User: Which surface of the target, an InaA family lipopolysaccharide kinase protein from Aliarcobacter, does this 69-residue minibinder cover?

Target: MYTFFKKSKAQKSYEYALKINEFTPKPIGFIEFYKYGLLDESYFLSEKFDYNFTIREPLLDINFPNKNEILKSFAKFTFDLHQAGIFHFDYSPGNILIKEENNNFIFKIVDINRMKFFDLELDDRLKNFSKLWAKDDDLKIIIKEYAKFLKVDENELITRAINFSHKHKAKINLKKRLKGKKVVD

Starting binder: MAKTYWFRDKDGKLYKIPAESLEDPEELPDGGSEDITGFDEDGEELTVTMTKIPLEDIEELEEEEEEEE

Folding the sequences together gives this model.
């Protein structure tokens, strides 16, 4: 077995994009460049998805147009993703692309080479929202809508999701203080 | 003679990407993306997103959190 014959992350990105289909921009292929027999650079190629913004913009701007509708649609998108057994390891705002089209919001995820595929437990589902850095009020909107699709009590889910979000923020902010970096709440 | 890379997606659509579109005169950081110009089977211009993929796993990210920026 030769190490340079293992699947690259670029190949994995292509294969995962094929597997998750419409949840991500359409894959075209991948290309690898070798130097002295060793992988030097690799690239993943996809169709341009003409998105208008990411989930970051509605999460940062209290007055963003159609914010509540976008957050509810995002909850549905995330539910569908989870129902398909897809766990995006880096579910952060920059990786969630949104296109506004004919009274609809179309979502696609990027940065997919680290995804995992399994039947998600409730805690897995709720932890996935933690990297959004959403304010509590926005997270409540998202989880309230998400809970409708699971047909479970929204108050318990909201409490648990907020706790996971606060734990994530606290961990990152502690590390930033230890490194002397700016703290973001 | 210009070199061209060809890709065919799962639906059979052909993408012809000139080698110069794949050249990166500016450094593209790991995970970074840029739009490049390609052409379809009929010679019509189309836009392809090229994403640079890290060579190594995101090792011991005890700090996966440091990447959310």
């Amino acid at each position: 077995m030769y190490t340079f014959f293992k699947k690259s992350k670029a190949q994995k990105s292509y294969e995962y994009a094929l597997k998750i289909n419409e949840f991500t921009p359409k894959p075209i292929g991948f290309i690898e460049f070798y130097k002295y027999g060793l992988l030097d650079e690799s690239y993943f190629l996809s169709e341009k998805f003409d998105y208008n913004f990411t989930i970051r913009e509605p999460l940062l701007d209290i007055n963003f147009p159609n914010k509540n509708e976008i957050l509810k649609s995002f909850a549905k998108f995330t539910f569908d993703l989870h129902q398909a057994g897809i766990f995006h390891f880096d579910y952060s705002p920059g990786n969630i692309l949104i296109k506004e089209e004919n009274n609809n919001f179309i979502f696609k995820i990027v940065d997919i080479n680290r995804m995992k595929f399994f039947d998600l437990e409730l805690d897995d589902r709720l932890k996935n929202f933690s990297k959004l850095w959403a304010k509590d009020d926005d997270l409540k909107i998202i989880i309230k809508e998400y809970a409708k699709f699971l047909k479970v009590d929204e108050n318990e889910l909201i409490t648990r999701a907020i706790n996971f979000s606060h734990k994530h923020k606290a961990k990152i902010n502690l590390k930033k203080r230890l490194k002397g970096k700016k703290v973001v709440d | 003679m210009a070199k061209t890379y060809w890709f065919r997606d799962k639906d059979g659509k052909l993408y012809k990407i000139p080698a110069e579109s794949l050249e990166d005169p500016e450094e593209l950081p790991d995970g970074g993306s840029e739009d490049i110009t390609g052409f379809d089977e009929d010679g019509e211009e189309l836009t392809v997103t090229m994403t640079k993929i890290p060579l190594e796993d995101i090792e011991e990210l005890e700090e996966e959190e440091e990447e959310e920026e």

Expert: It covers a beta sheet bearing target Ile28, Ile31, Tyr43 and Leu45, flanked by Lys9, Lys26 and Lys48. The binder's fourth strand pairs with the sheet's edge. Every structure and every effect of a substitution here is inferred by computation, not measured.

User: Thr51Met in the binder: good idea or bad idea?

Expert: Neither; predicted binding holds steady. Both residues hydrogen-bond through the fourth strand's backbone to target Phe44, which probably explains the tolerance. Methionine also reaches target Asp111, without apparent benefit.

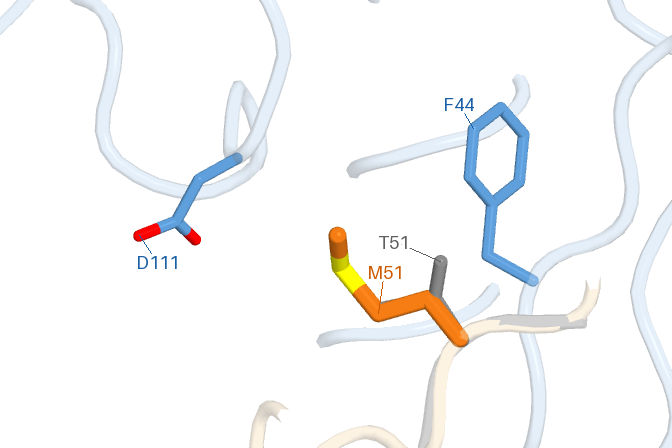
Thr51Met near target Phe44 and Asp111, with the old side chain gray, the new one orange and target residues blue. Throughout, dashed lines are the polar contacts of just the one model drawn; only those that persist from model to model count as bonds in the text.

User: Does Asp9Asn/Lys13Ala/Met50Phe/Glu56Ile enhance binding?

Expert: No, it greatly reduces predicted binding. Binder positions 9 and 13, in the first two strands, lose salt bridges to target Lys26 and Glu47. Phe50, in the fourth, keeps target Leu45 but loses Tyr43, and helical Ile56 only grazes target Lys9. The binder shifts, and no single substitution can be blamed.

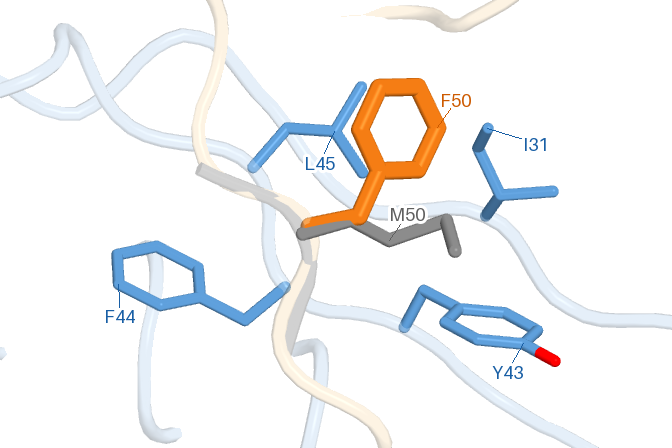
Met50Phe with target Ile31, Tyr43, Phe44 and Leu45.

User: Would switching to Arg8Lys/Asp11Ala/Thr47Val/Glu62Asp improve our hit?

Expert: No, it is a predicted setback. Val47 adds a backbone hydrogen bond to target Lys48, while positions 8 and 62 contribute little contact either way. In the binder's first loop, Ala11 gives up the salt bridge to target Lys26, a plausible but unproven cause.

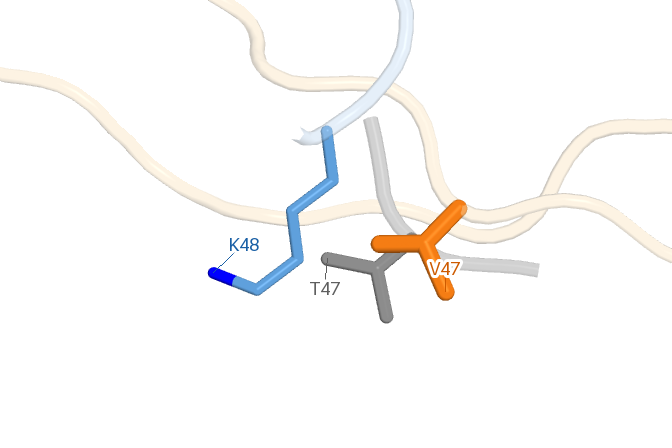
Thr47Val beside target Lys48.

User: Is Lys10Pro/Pro25Ala/Ile53His/Leu55Pro an upgrade?

Expert: Yes, a predicted upgrade, and it becomes the best design so far. The binder shifts, and Pro10 extends its loop's contact from target Leu18 to Lys26 and Pro27. Removing a lysine near Lys26 might ease repulsion. His53, in the fourth strand, keeps target Lys9, Ala10 and the backbone bond to Ser42, but leaves Tyr43 and Phe44. Pro55 retains only target Asp40, and Ala25 makes no lasting contact. This design alone cannot apportion the credit.

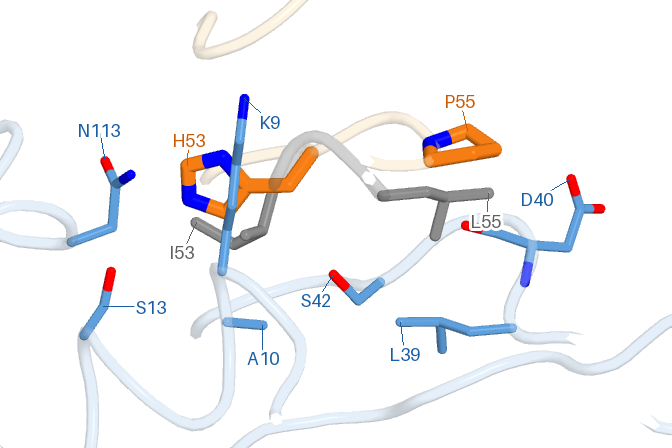
Ile53His/Leu55Pro near target Lys9, Ala10, Asp40 and Ser42.

User: Compared with the best design so far, does Phe7Ile/Glu63Gln/Glu65Gln/Glu67Asp improve binding?

Expert: No, predicted binding is on a par. Ile7, in the first strand, still covers target Ile28, Ile31 and Leu45, so an aromatic ring seems optional. In the binder's last helix, Gln63 and Gln65 lose salt bridges to target Arg114 and Lys175, while Asp67 keeps Arg114 and adds Lys131.

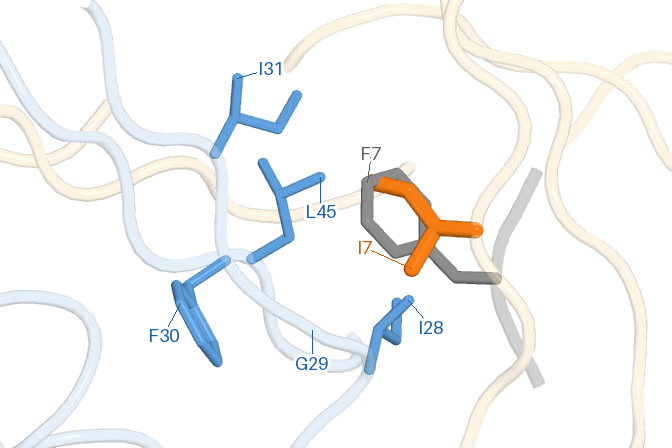
Phe7Ile against target Ile28, Ile31 and Leu45.

User: Good idea or bad idea: Glu67Phe?

Expert: Neither, as modelled binding hardly moves. This helix position trades its salt bridge with target Arg114 for wider packing against Phe87, Phe89, Lys116 and Phe118. Aromatic neighbors suit phenylalanine, but the gain may merely offset the loss.

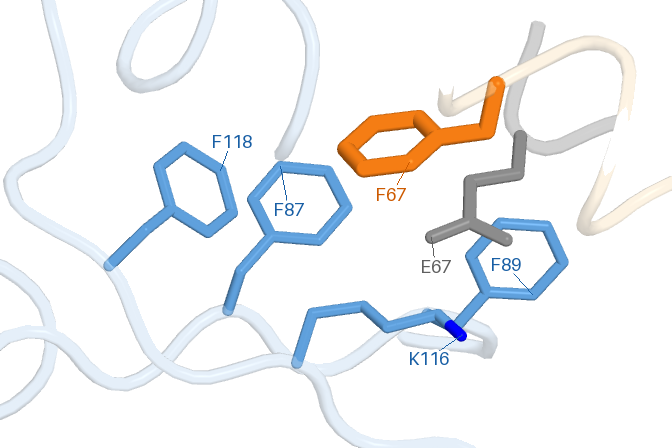
Glu67Phe near target Phe87, Phe89, Lys116 and Phe118, with the old binder overlaid on the new pose.

User: Does Pro10Thr strengthen binding?

Expert: No, predicted binding is essentially unaltered. Proline nestles against target Leu18, Lys26 and Pro27, whereas threonine only brushes the first two. That loop packing therefore looks dispensable.

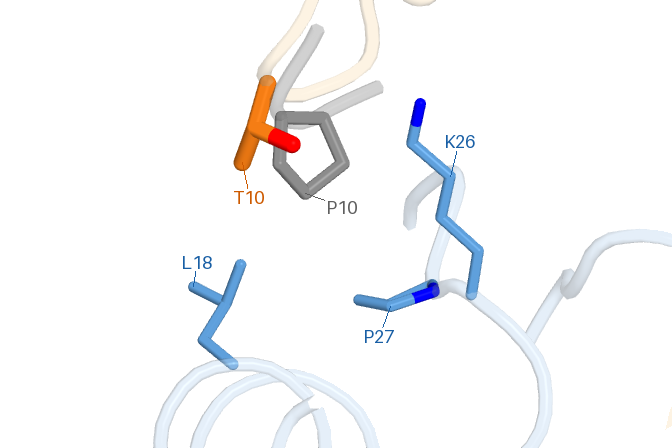
Pro10Thr near target Leu18, Lys26 and Pro27.

User: Would Met50Phe alone improve on the best design so far?

Expert: No, the prediction is a setback. Both side chains rest on target Tyr43 and Leu45, but binder Tyr5 loses target Ile31. A bulky, rigid ring may sit less comfortably against the sheet and disturb nearby packing.

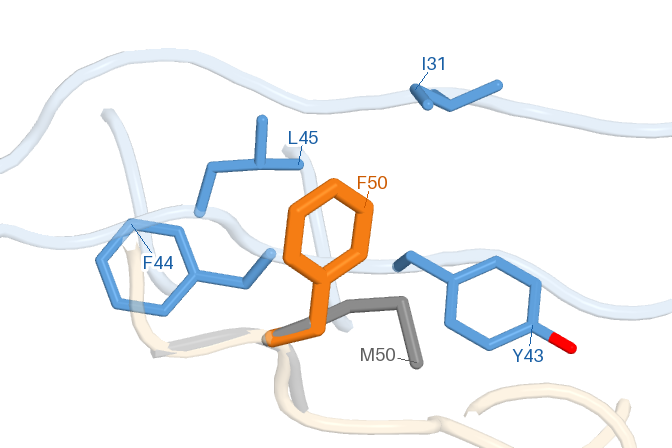
Met50Phe among target Ile31, Tyr43, Phe44 and Leu45.

User: Is Glu69Arg an upgrade?

Expert: No, more of a predicted sidegrade. The binder's last residue leaves target Lys171 and approaches the like-charged target Arg56 as the pose shifts. Tolerating this suggests the tip contributes little.

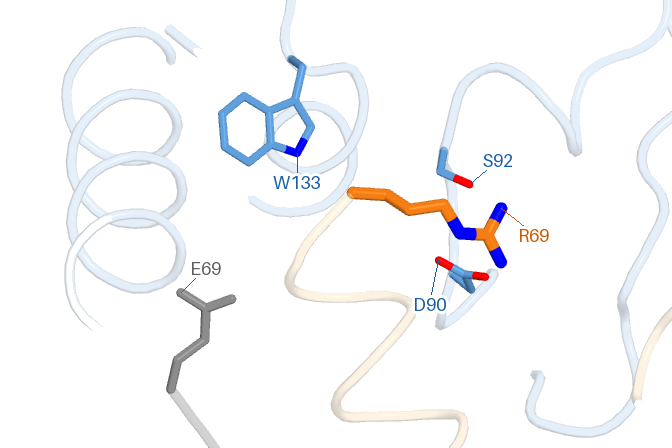
Glu69Arg with target Asp90, Ser92 and Trp133, the old binder overlaid on the new pose.

User: Does Phe7Ala/Asp30Met/Met50Glu/Glu67Ser bind better than the best design so far?

Expert: No, predicted binding declines sharply. No reliable arrangement emerges, so the new contacts are unknown. Phe7 and Met50 normally cover the target's hydrophobic patch, and shrinking one while charging the other plausibly undermines it. The design also removes Asp30, which grazes target Lys9, and Glu67, which pairs with Arg114, so the cause is not isolated.

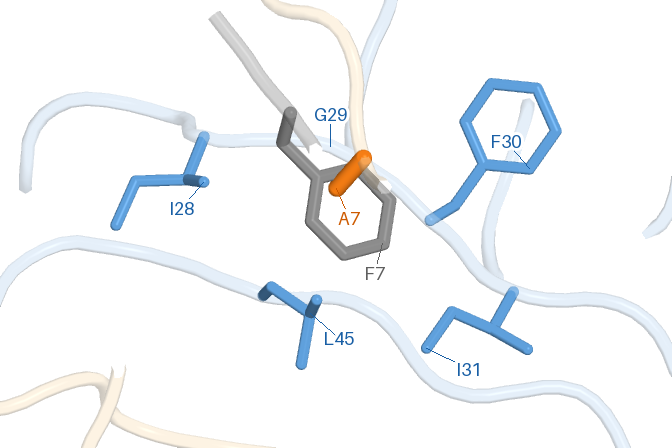
Phe7Ala with target Ile28, Gly29, Phe30, Ile31 and Leu45.

User: Is Ile17Val a good idea or a bad one?

Expert: A bad one, by prediction; binding drops. Both residues, in the second strand, just skim target Leu45, so the local contacts do not explain it. The missing carbon might weaken packing within the binder.

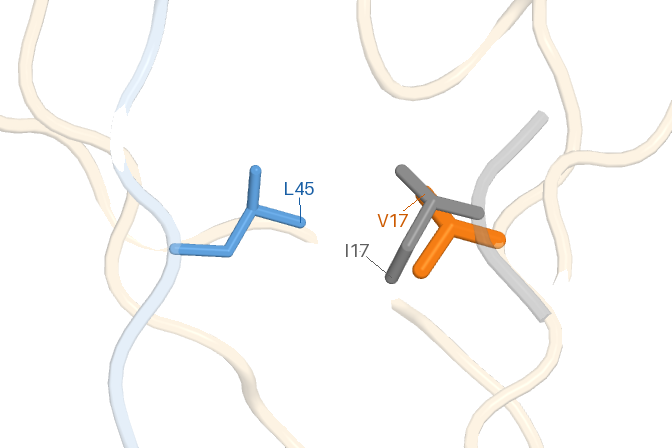
Ile17Val near target Leu45.

User: Does Thr49Glu enhance binding?

Expert: No, computed binding stays about the same. The fourth strand keeps its backbone bond to target Ser46, and glutamate adds a salt bridge to Lys48. Such pairs often gain little when they compete with water.

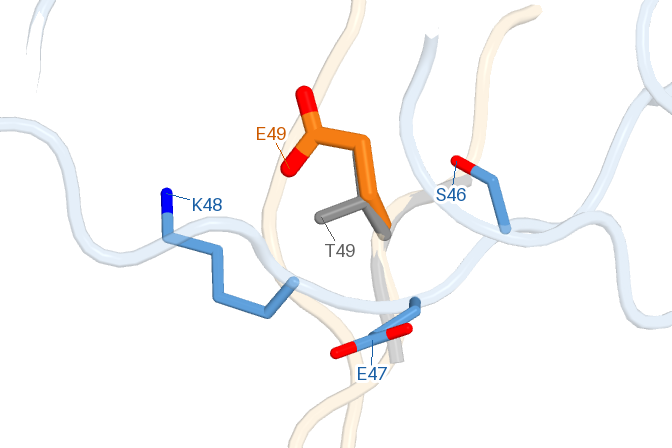
Thr49Glu beside target Ser46, Glu47 and Lys48.

User: Would swapping in Glu63Lys improve our hit?

Expert: No, it is predicted to be a lateral change. Glutamate pairs with target Arg114, while lysine finds no stable partner. Binder Glu64 moves against Arg114, suggesting this acidic helix has interchangeable contacts.

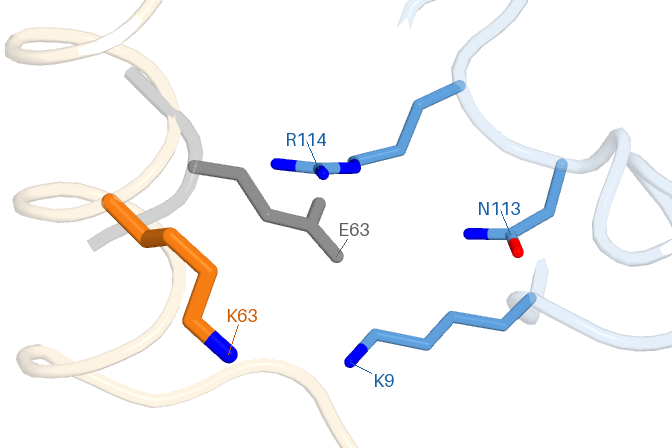
Glu63Lys near target Lys9, Asn113 and Arg114.

User: Is Met50Val an upgrade?

Expert: Yes, the prediction is an upgrade, and it is carried into the best design so far. Valine keeps target Tyr43 and releases Leu45, which binder Ile17 now contacts; binder Ala25 also meets Tyr43. Valine favors strands, and its compactness may let the surfaces settle together, consistent with phenylalanine's poorer showing.

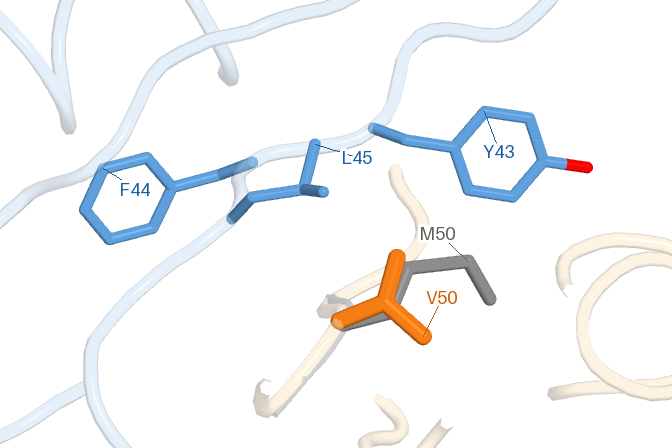
Met50Val with target Tyr43, Phe44 and Leu45.

User: Against that design, does reverting with His53Ile improve binding?

Expert: No, predicted binding declines. Isoleucine touches more of the target, adding Tyr43 and Phe44, but the binder shifts. Binder Lys52 loses its salt bridge to target Glu41, and Pro55 leaves target Asp40. Histidine may better seat this end of the strand, and probably contributed to the earlier joint gain.

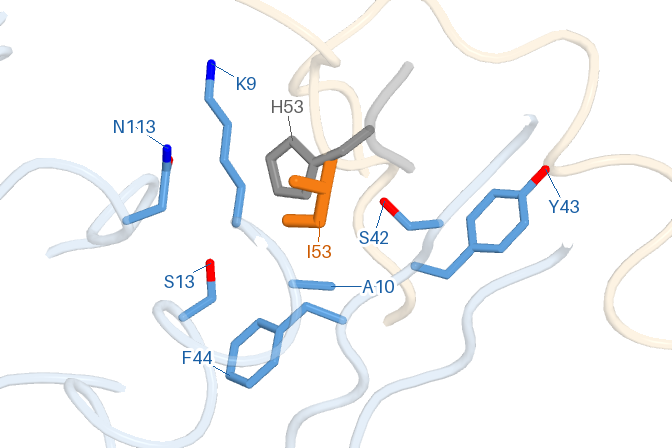
His53Ile near target Lys9, Ala10, Ser42, Tyr43 and Phe44.

User: Glu67Asp by itself: good idea or bad?

Expert: Neither; binding is expected to hold steady. In the best design so far, this helical glutamate only grazes target Asp90, and the shorter aspartate has no consistent partner, so little seems at stake.

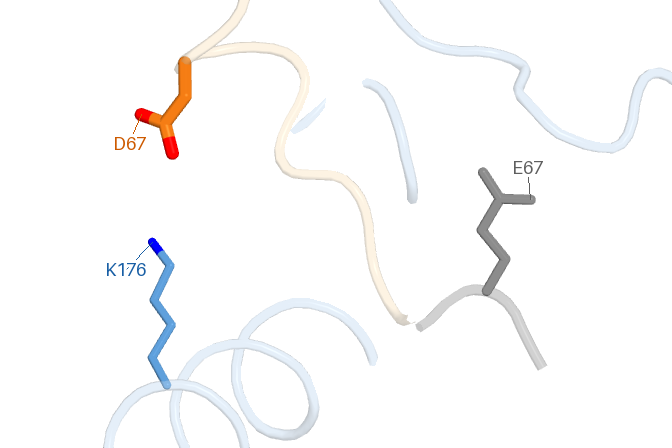
Glu67Asp with target Lys176, the old binder overlaid on the new pose.

User: Does Asp35Gln enhance binding?

Expert: No, modelled binding is about unchanged. This third-strand position loses its salt bridge to target Lys48 but still leans on it, so the charge appears unnecessary.

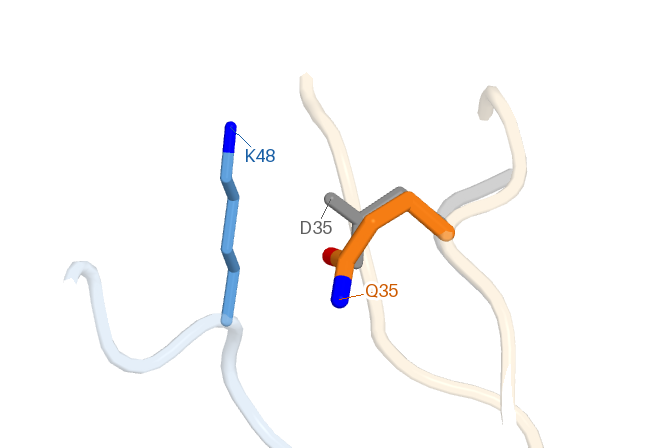
Asp35Gln beside target Lys48.

User: Which design is best overall?

Expert: The one carrying Lys10Pro/Pro25Ala/Met50Val/Ile53His/Leu55Pro. It is predicted to bind far better than the start, with a confidently modelled interface.

Final binder: MAKTYWFRDPDGKLYKIPAESLEDAEELPDGGSEDITGFDEDGEELTVTVTKHPPEDIEELEEEEEEEE

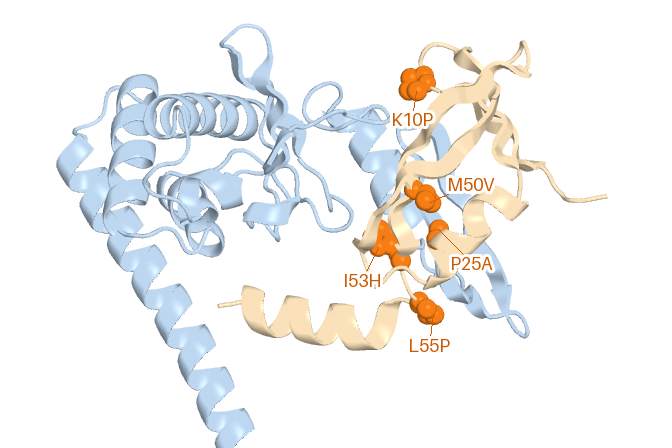
The final complex, with the target pale blue, the binder pale orange and side chains that differ from the start as orange spheres.

User: What does this target want from a binder?

Expert: The predictions favor a strand whose positions 49, 51 and 53 pair through the backbone with target Ser46, Phe44 and Ser42. Side chains at 49 and 51 have some freedom, but compact valine is preferred at 50 and histidine over isoleucine at 53.

Alongside, they favor hydrophobic cover for target Ile28, Ile31 and Leu45, supplied by binder Tyr5, Tyr15, Val48, Ile17 and a sizable residue at 7. Binder Asp9 and Asp11 pair with target Lys26 and look worth keeping, though neither is tested alone.

They disfavor phenylalanine at 50 and valine at 17 and, less certainly, alanine at 7 or glutamate at 50. Changing charges around target Lys48 or along the binder's last helix makes little predicted difference.